The target is a CoA-binding domain-containing protein from Rhodobacterales, possibly a single domain of it: MLENPSDAEIYDLLATPLRIALVGASLNPARASHSVGNMLAGRGHHVVGVNPGHAGTPLFGQLIVARLEDVPGPVDMVDVFRQSDALPAIVETVITQMPSVKVIWTQLDVVHEEAAARARAAGLMVIQDRCPVIEYRRLF

The starting binder is a nanobody (VHH) of 116 residues: QLQLVESGGGLVQAGGSMRLSCAASGTIIDYWIGWHRQAPGKQRELVAKIISTFPYYDDSVKGRFTISRDNTKNTVYLQMNSLKVEDTAVYYCAAEGAVTDGPIYWGQGTQVTVSS

The site combines the target loops around R31, F81 to Q83 and Q107 to D109 with helical surfaces around S35 and I134. The binder approaches it with all three complementarity-determining regions (CDRs). Residues are numbered sequentially along each chain, not by an antibody scheme. Nothing here rests on measurement: structures and outcomes alike are computed.

## Mutant 1: positions 32 and 104

The substitutions are W to Y at position 32 and I to Y at position 104. In CDR1, W32 lies against target A32 and S35, while I104 in CDR3 touches target R31. The mutant ranks far worse than the start. It has no reliable placement on the target, so contacts cannot show which change is responsible.

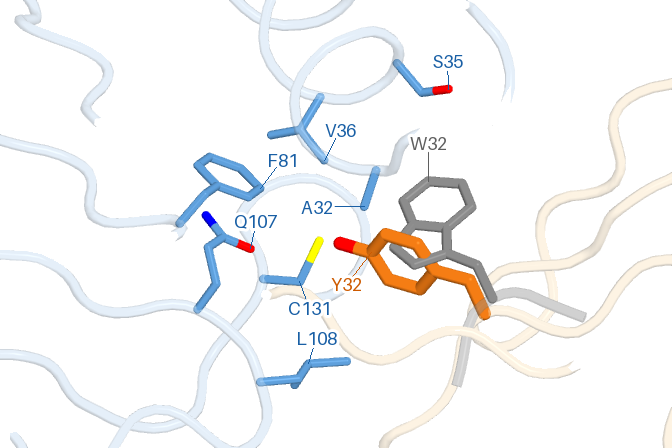
W to Y at position 32 (old side chain gray, new orange), with target residues including A32, S35 and V36 in blue. These views use one predicted model apiece and draw its polar contacts as dashes; the text goes by what most predictions agree on, which may be fewer bonds.

## Mutant 2: positions 54 and 102

This mutant combines F to G at position 54 with G to Y at position 102. F54 in CDR2 covers target V133, I134 and R137, and the backbone of G102 in CDR3 hydrogen-bonds to target R31. The modelled interface deteriorates severely, and no dependable pose emerges. Either lost hydrophobic packing or crowding near target R31 could be the cause.

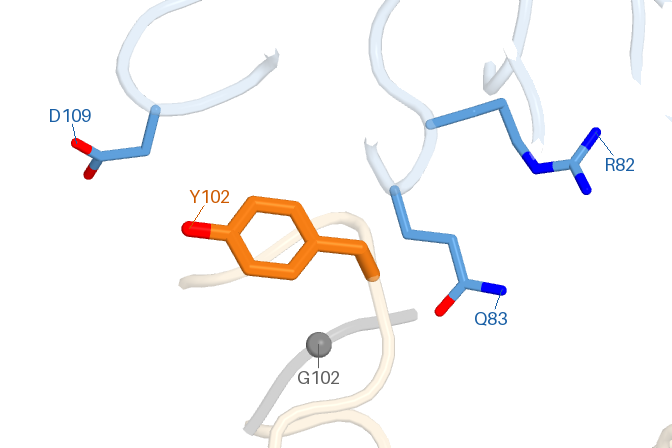
G to Y at position 102, with target R82, Q83 and D109.

## Mutant 3: positions 32 and 98

Here W to M at position 32 accompanies A to Y at position 98. W32 contacts target A32 and S35, and A98 in CDR3 rests on target Q107. The pair is predicted to be very harmful, leaving the binder's position uncertain. Both mutants lacking W32 fare badly, which suggests that its broad ring matters, although neither isolates it.

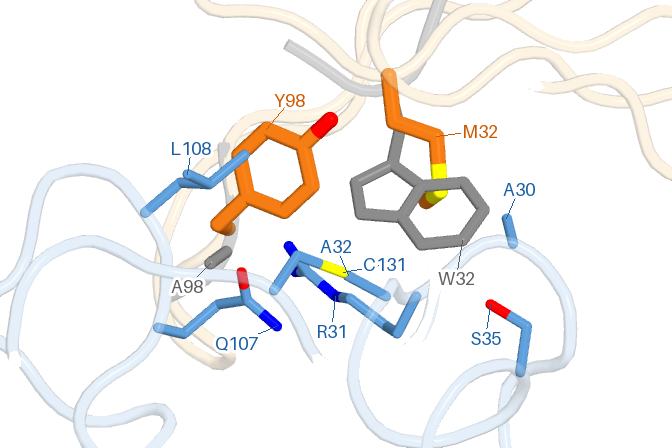
W to M at position 32 and A to Y at position 98, with target residues including A32, S35 and Q107.

## Mutant 4: position 30

The substitution is D to N at position 30, in CDR1, where the aspartate sits close to target D109 and D129. Predicted affinity increases, and this becomes the best design so far. N30 touches target L108 and D109 and hydrogen-bonds to the latter. The neutral amide probably relieves repulsion between like charges while offering a hydrogen-bond donor of almost the same size.

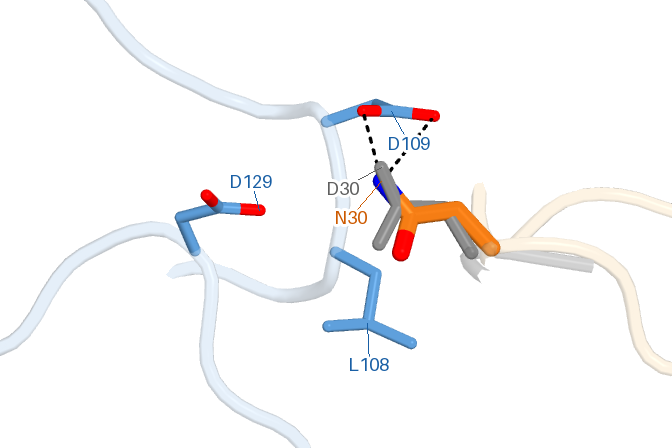
D to N at position 30, with target L108, D109 and D129.

## Mutant 5: positions 55 and 96

With N30 in place, P to G at position 55 is paired with E to D at position 96. P55 in CDR2 has no persistent target contact. E96 in CDR3 lies along target R31, forms a salt bridge with it and hydrogen-bonds to the backbone of target A32.

The mutant ranks worse. D96 retains only the salt bridge, and G55 also lacks a lasting partner. Contacts shift elsewhere: binder T53 gains a hydrogen bond to target R137, for example, while binder F54 leaves target I134. Shorter reach at 96 or a more flexible CDR2 may be responsible.

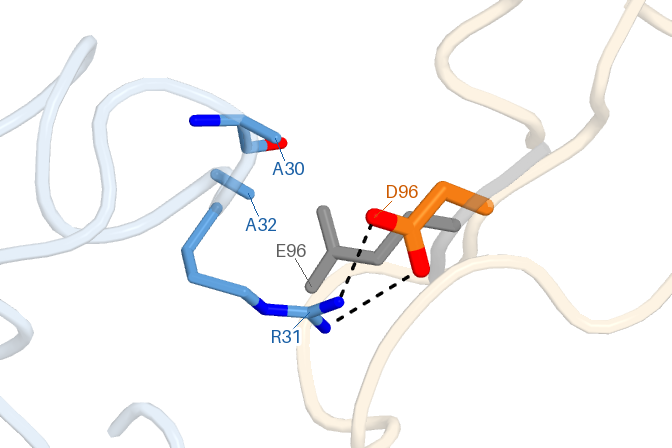
E to D at position 96, with target A30, R31 and A32.

## Mutant 6: position 98

A to P at position 98 replaces the small side chain resting on target Q107. The change is expected to hurt. Proline keeps that contact and adds target L108, so the contacts do not explain the result.

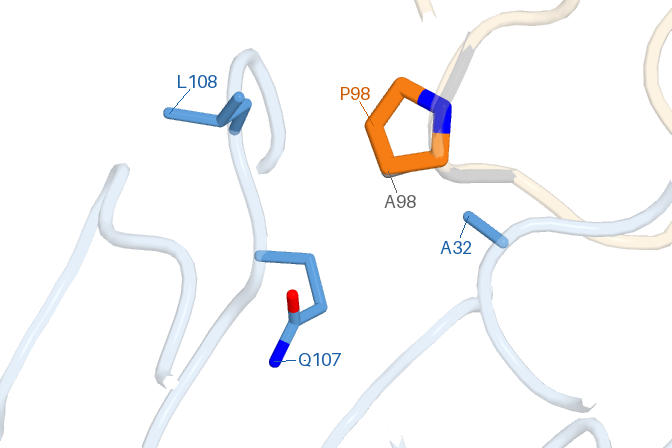
A to P at position 98, with target A32, Q107 and L108.

## Mutant 7: position 102

G to E at position 102 alters the residue whose backbone bonds to target R31. Predicted affinity decreases sharply, and the complex cannot be modelled with confidence. An acid might seem a natural partner for arginine, but this position may lack room for a side chain or need a backbone shape that favors glycine.

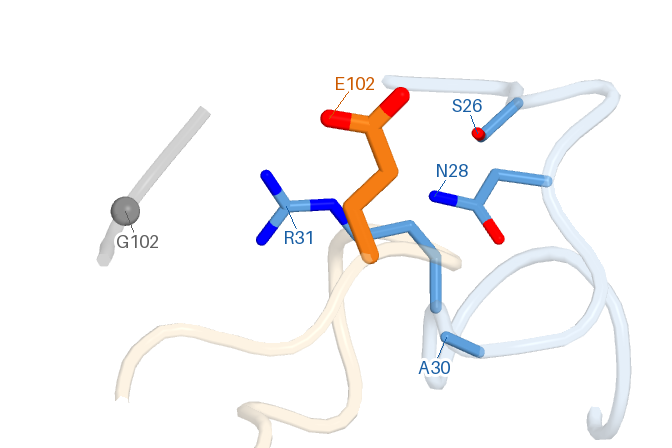
G to E at position 102, laid onto the earlier design's pose, with target S26, N28, A30 and R31.

## Mutant 8: position 103

The substitution P to A at position 103 changes a CDR3 residue that only grazes target R31. The mutant ranks far worse. Alanine makes the same marginal contact, so the explanation probably lies within the binder, where proline's ring may hold the loop in shape.

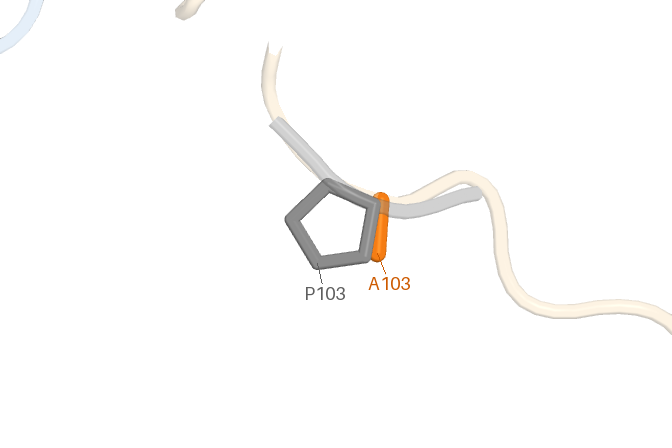
P to A at position 103, with no target residue near enough to be drawn.

## Mutant 9: positions 52 and 99

S to G at position 52 comes with V to T at position 99. S52 in CDR2 touches target I134, and V99 in CDR3 lies against target R82 and Q83. Together they are predicted to be harmless but bring no clear gain, and are not carried forward. G52 loses its contact, T99 adds target F81, and binder D101 gains contacts with target R82 and Q83. The losses and gains may offset each other.

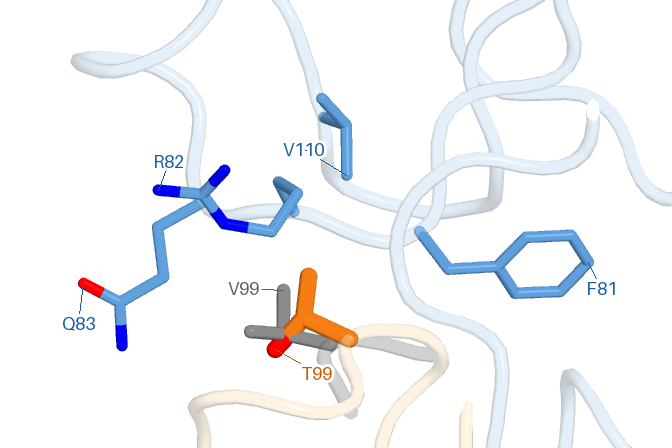
V to T at position 99, with target F81, R82, Q83 and V110.

## Mutant 10: position 97

G to R at position 97 replaces a CDR3 glycine in faint contact with target A32. The modelled interface improves greatly, and R97 joins N30 in the best design so far. The arginine lies against target D109 and forms a salt bridge with it. Binder A98 and V99 also reach target F81, and the V99 backbone bonds to target R31. A long cationic side chain appears to complement the acidic patch and may help seat the neighboring loop.

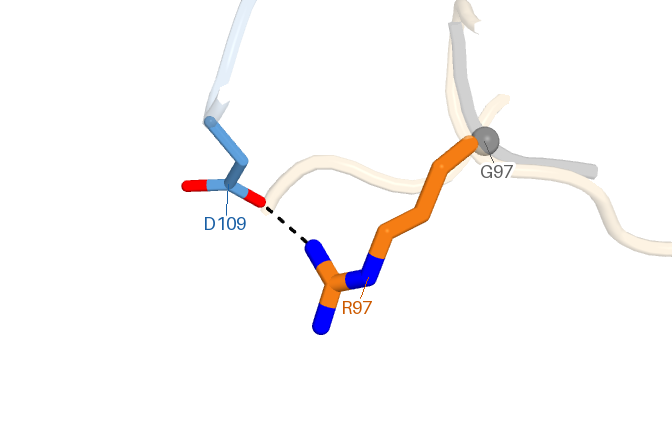
G to R at position 97, with target D109.

## Mutant 11: position 96

The substitution is E to P at position 96, where glutamate pairs with target R31 and bonds to the backbone of target A32. It is expected to hurt considerably. P96 makes neither interaction and merely brushes target A30, while binder A98 trades target F81 and Q107 for L108. Proline probably lacks the necessary reach and may also distort CDR3.

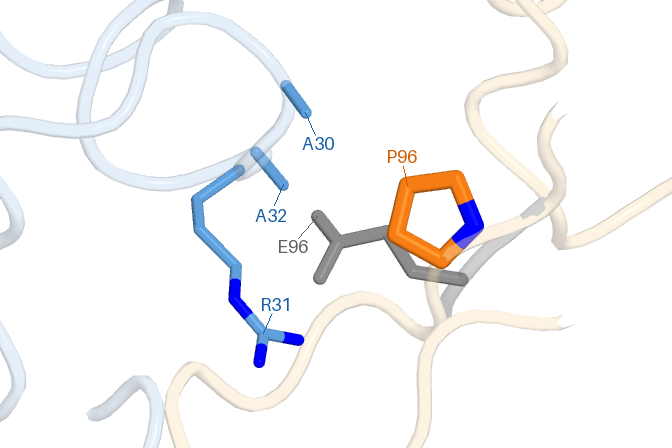
E to P at position 96, with target A30, R31 and A32.

## Mutant 12: position 102

G to E at position 102 is now made in the design carrying R97, where the glycine backbone still bonds to target R31. The mutant again ranks far worse, without a trustworthy pose. The salt bridge at 97 apparently cannot compensate for losing this glycine.

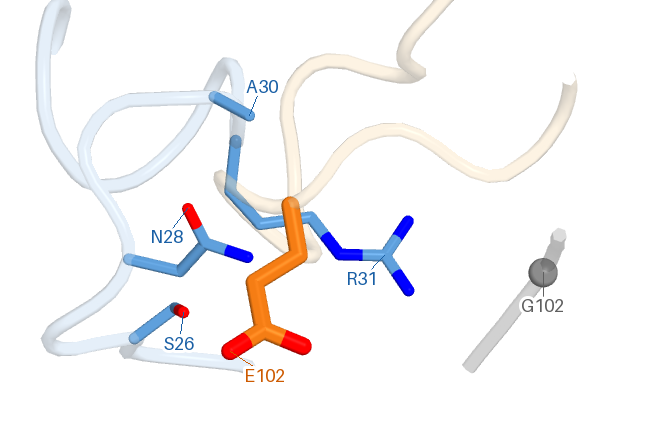
G to E at position 102, superimposed on the earlier design's pose, with target S26, N28, A30 and R31.

## Mutant 13: positions 52 and 97

This mutant carries S to R at position 52 and R to F at position 97. S52 touches target I134, and R97 pairs with target D109. Predicted affinity decreases steeply. R52 only skims target L108, F97 hardly meets target D109, and binder W32 loses target S35 and V36. Removal of the salt bridge is a plausible cause, though a bulky charge at 52, beside hydrophobic target residues, may contribute.

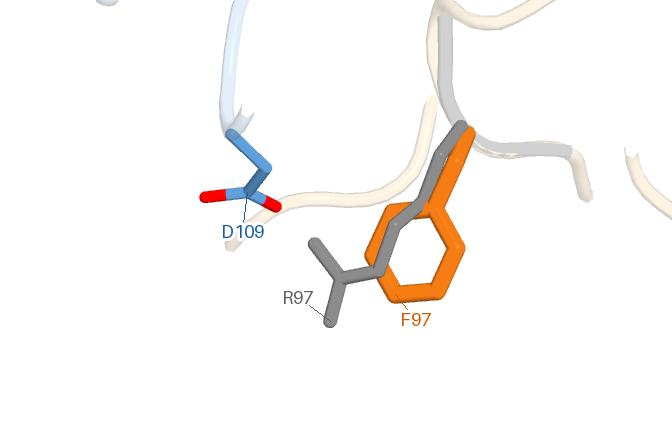
R to F at position 97, with target D109.

## Mutant 14: positions 100 and 101

The substitutions are T to R at position 100 and D to E at position 101, both in CDR3. T100 hydrogen-bonds to target S33 and the backbone of target G24, and its own backbone bonds to target R31 and F81. D101 forms a salt bridge with target R82 and bonds to the backbone of target Q83.

The modelled interface deteriorates greatly. E101 preserves the aspartate's contacts, but R100 keeps only the hydrogen bond to target F81 and, while still touching target G24, brings positive charge against target R82. This suggests that a small hydroxyl side chain suits position 100, although the substitution is not tested alone.

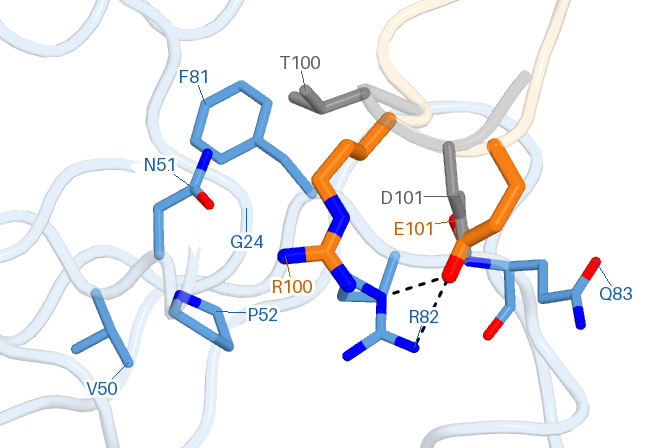
T to R at position 100 and D to E at position 101, with target residues including G24, F81, R82 and Q83.

## Mutant 15: position 101

D to E at position 101 is made alone, lengthening the acid that engages target R82 and Q83. It is predicted to be harmful. Those contacts persist, but binder A98 and V99 lose target F81, and V99 loses its backbone bond to target R31. The extra methylene may displace the loop. The penalty is smaller than in mutant 14, implying that R100 adds harm there.

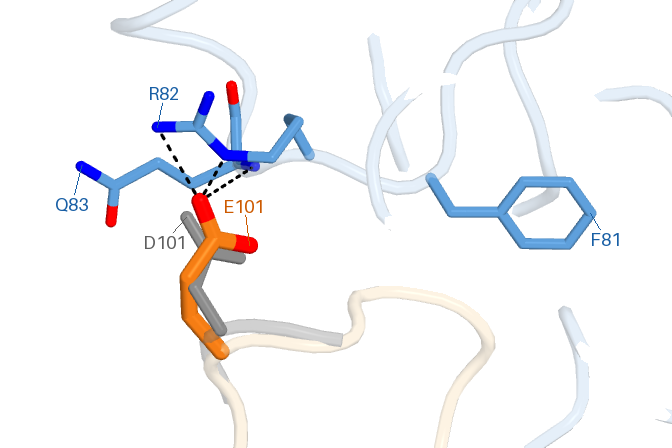
D to E at position 101, with target F81, R82 and Q83.

## Mutant 16: position 96

E to Y at position 96 puts an aromatic ring in place of the glutamate that contacts target R31 and A32. The mutant ranks far worse. No reliable pose is available to explain this, but the rigid ring may be too large for the space.

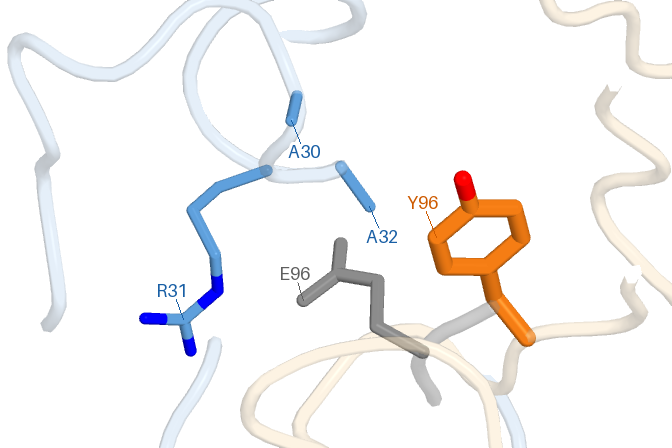
E to Y at position 96, with target A30, R31 and A32.

## Mutant 17: positions 56 and 96

Y to F at position 56 is combined with E to L at position 96. In the best design so far, Y56 in CDR2 touches target V133, while E96 has its salt bridge to target R31 and its hydrogen bond to target A32.

Predicted affinity increases, and both substitutions are kept. F56 contacts target S35 as well as V133, and L96 lies against target A30 and R31, although binder A98 loses target F81 and Q107. The salt bridge is thus dispensable in this combination. Fit may matter more than charge at 96, since glutamate and leucine both pack along target R31 whereas aspartate and proline do not. The gain cannot, however, be assigned to either substitution alone.

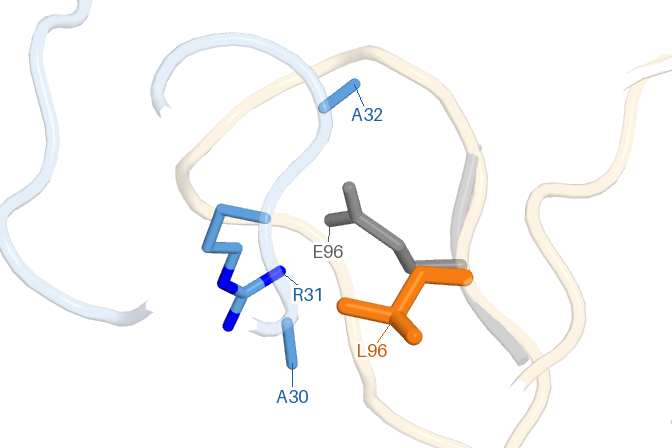
E to L at position 96, with target A30, R31 and A32.

## What the predictions favor

The best design overall is mutant 17, which carries N30, F56, L96 and R97, has a confidently modelled interface and ranks far better than the start: QLQLVESGGGLVQAGGSMRLSCAASGTIINYWIGWHRQAPGKQRELVAKIISTFPFYDDSVKGRFTISRDNTKNTVYLQMNSLKVEDTAVYYCAALRAVTDGPIYWGQGTQVTVSS

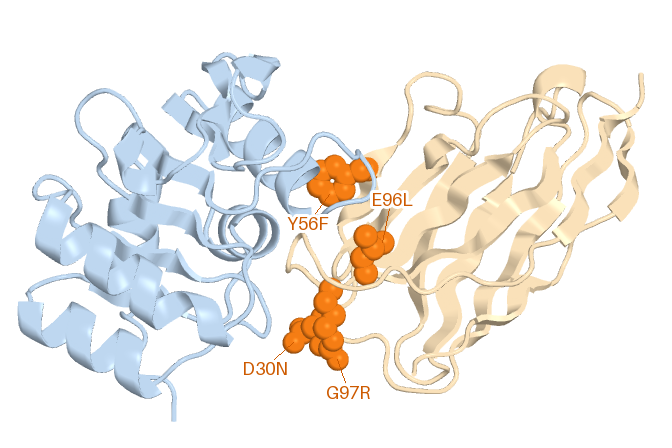
The final complex, with the target pale blue, the binder pale orange and side chains that differ from the start as orange spheres.

The predictions favor a binder that meets target D109 with a neutral hydrogen-bond donor at 30 and a long cation at 97. CDR3 carries much of the remaining interface, with a small hydroxyl side chain at 100, a short acid at 101 facing target R82, and glycine at 102 and proline at 103 probably maintaining its shape. Position 96 appears to need a medium-sized side chain that lies along target R31. On the target helices, binder W32, I51, F54 and F56 supply aromatic and aliphatic packing, while binder K49 hydrogen-bonds to target S35 and the nearby backbone.

The predictions disfavor an acid at 30, proline at 96 or 98, tyrosine at 96, a longer acid at 101 and the replacements tried for G102 and P103. Removing binder W32 or F54, or placing arginine at 100, also looks unfavorable, although that evidence comes only from paired substitutions.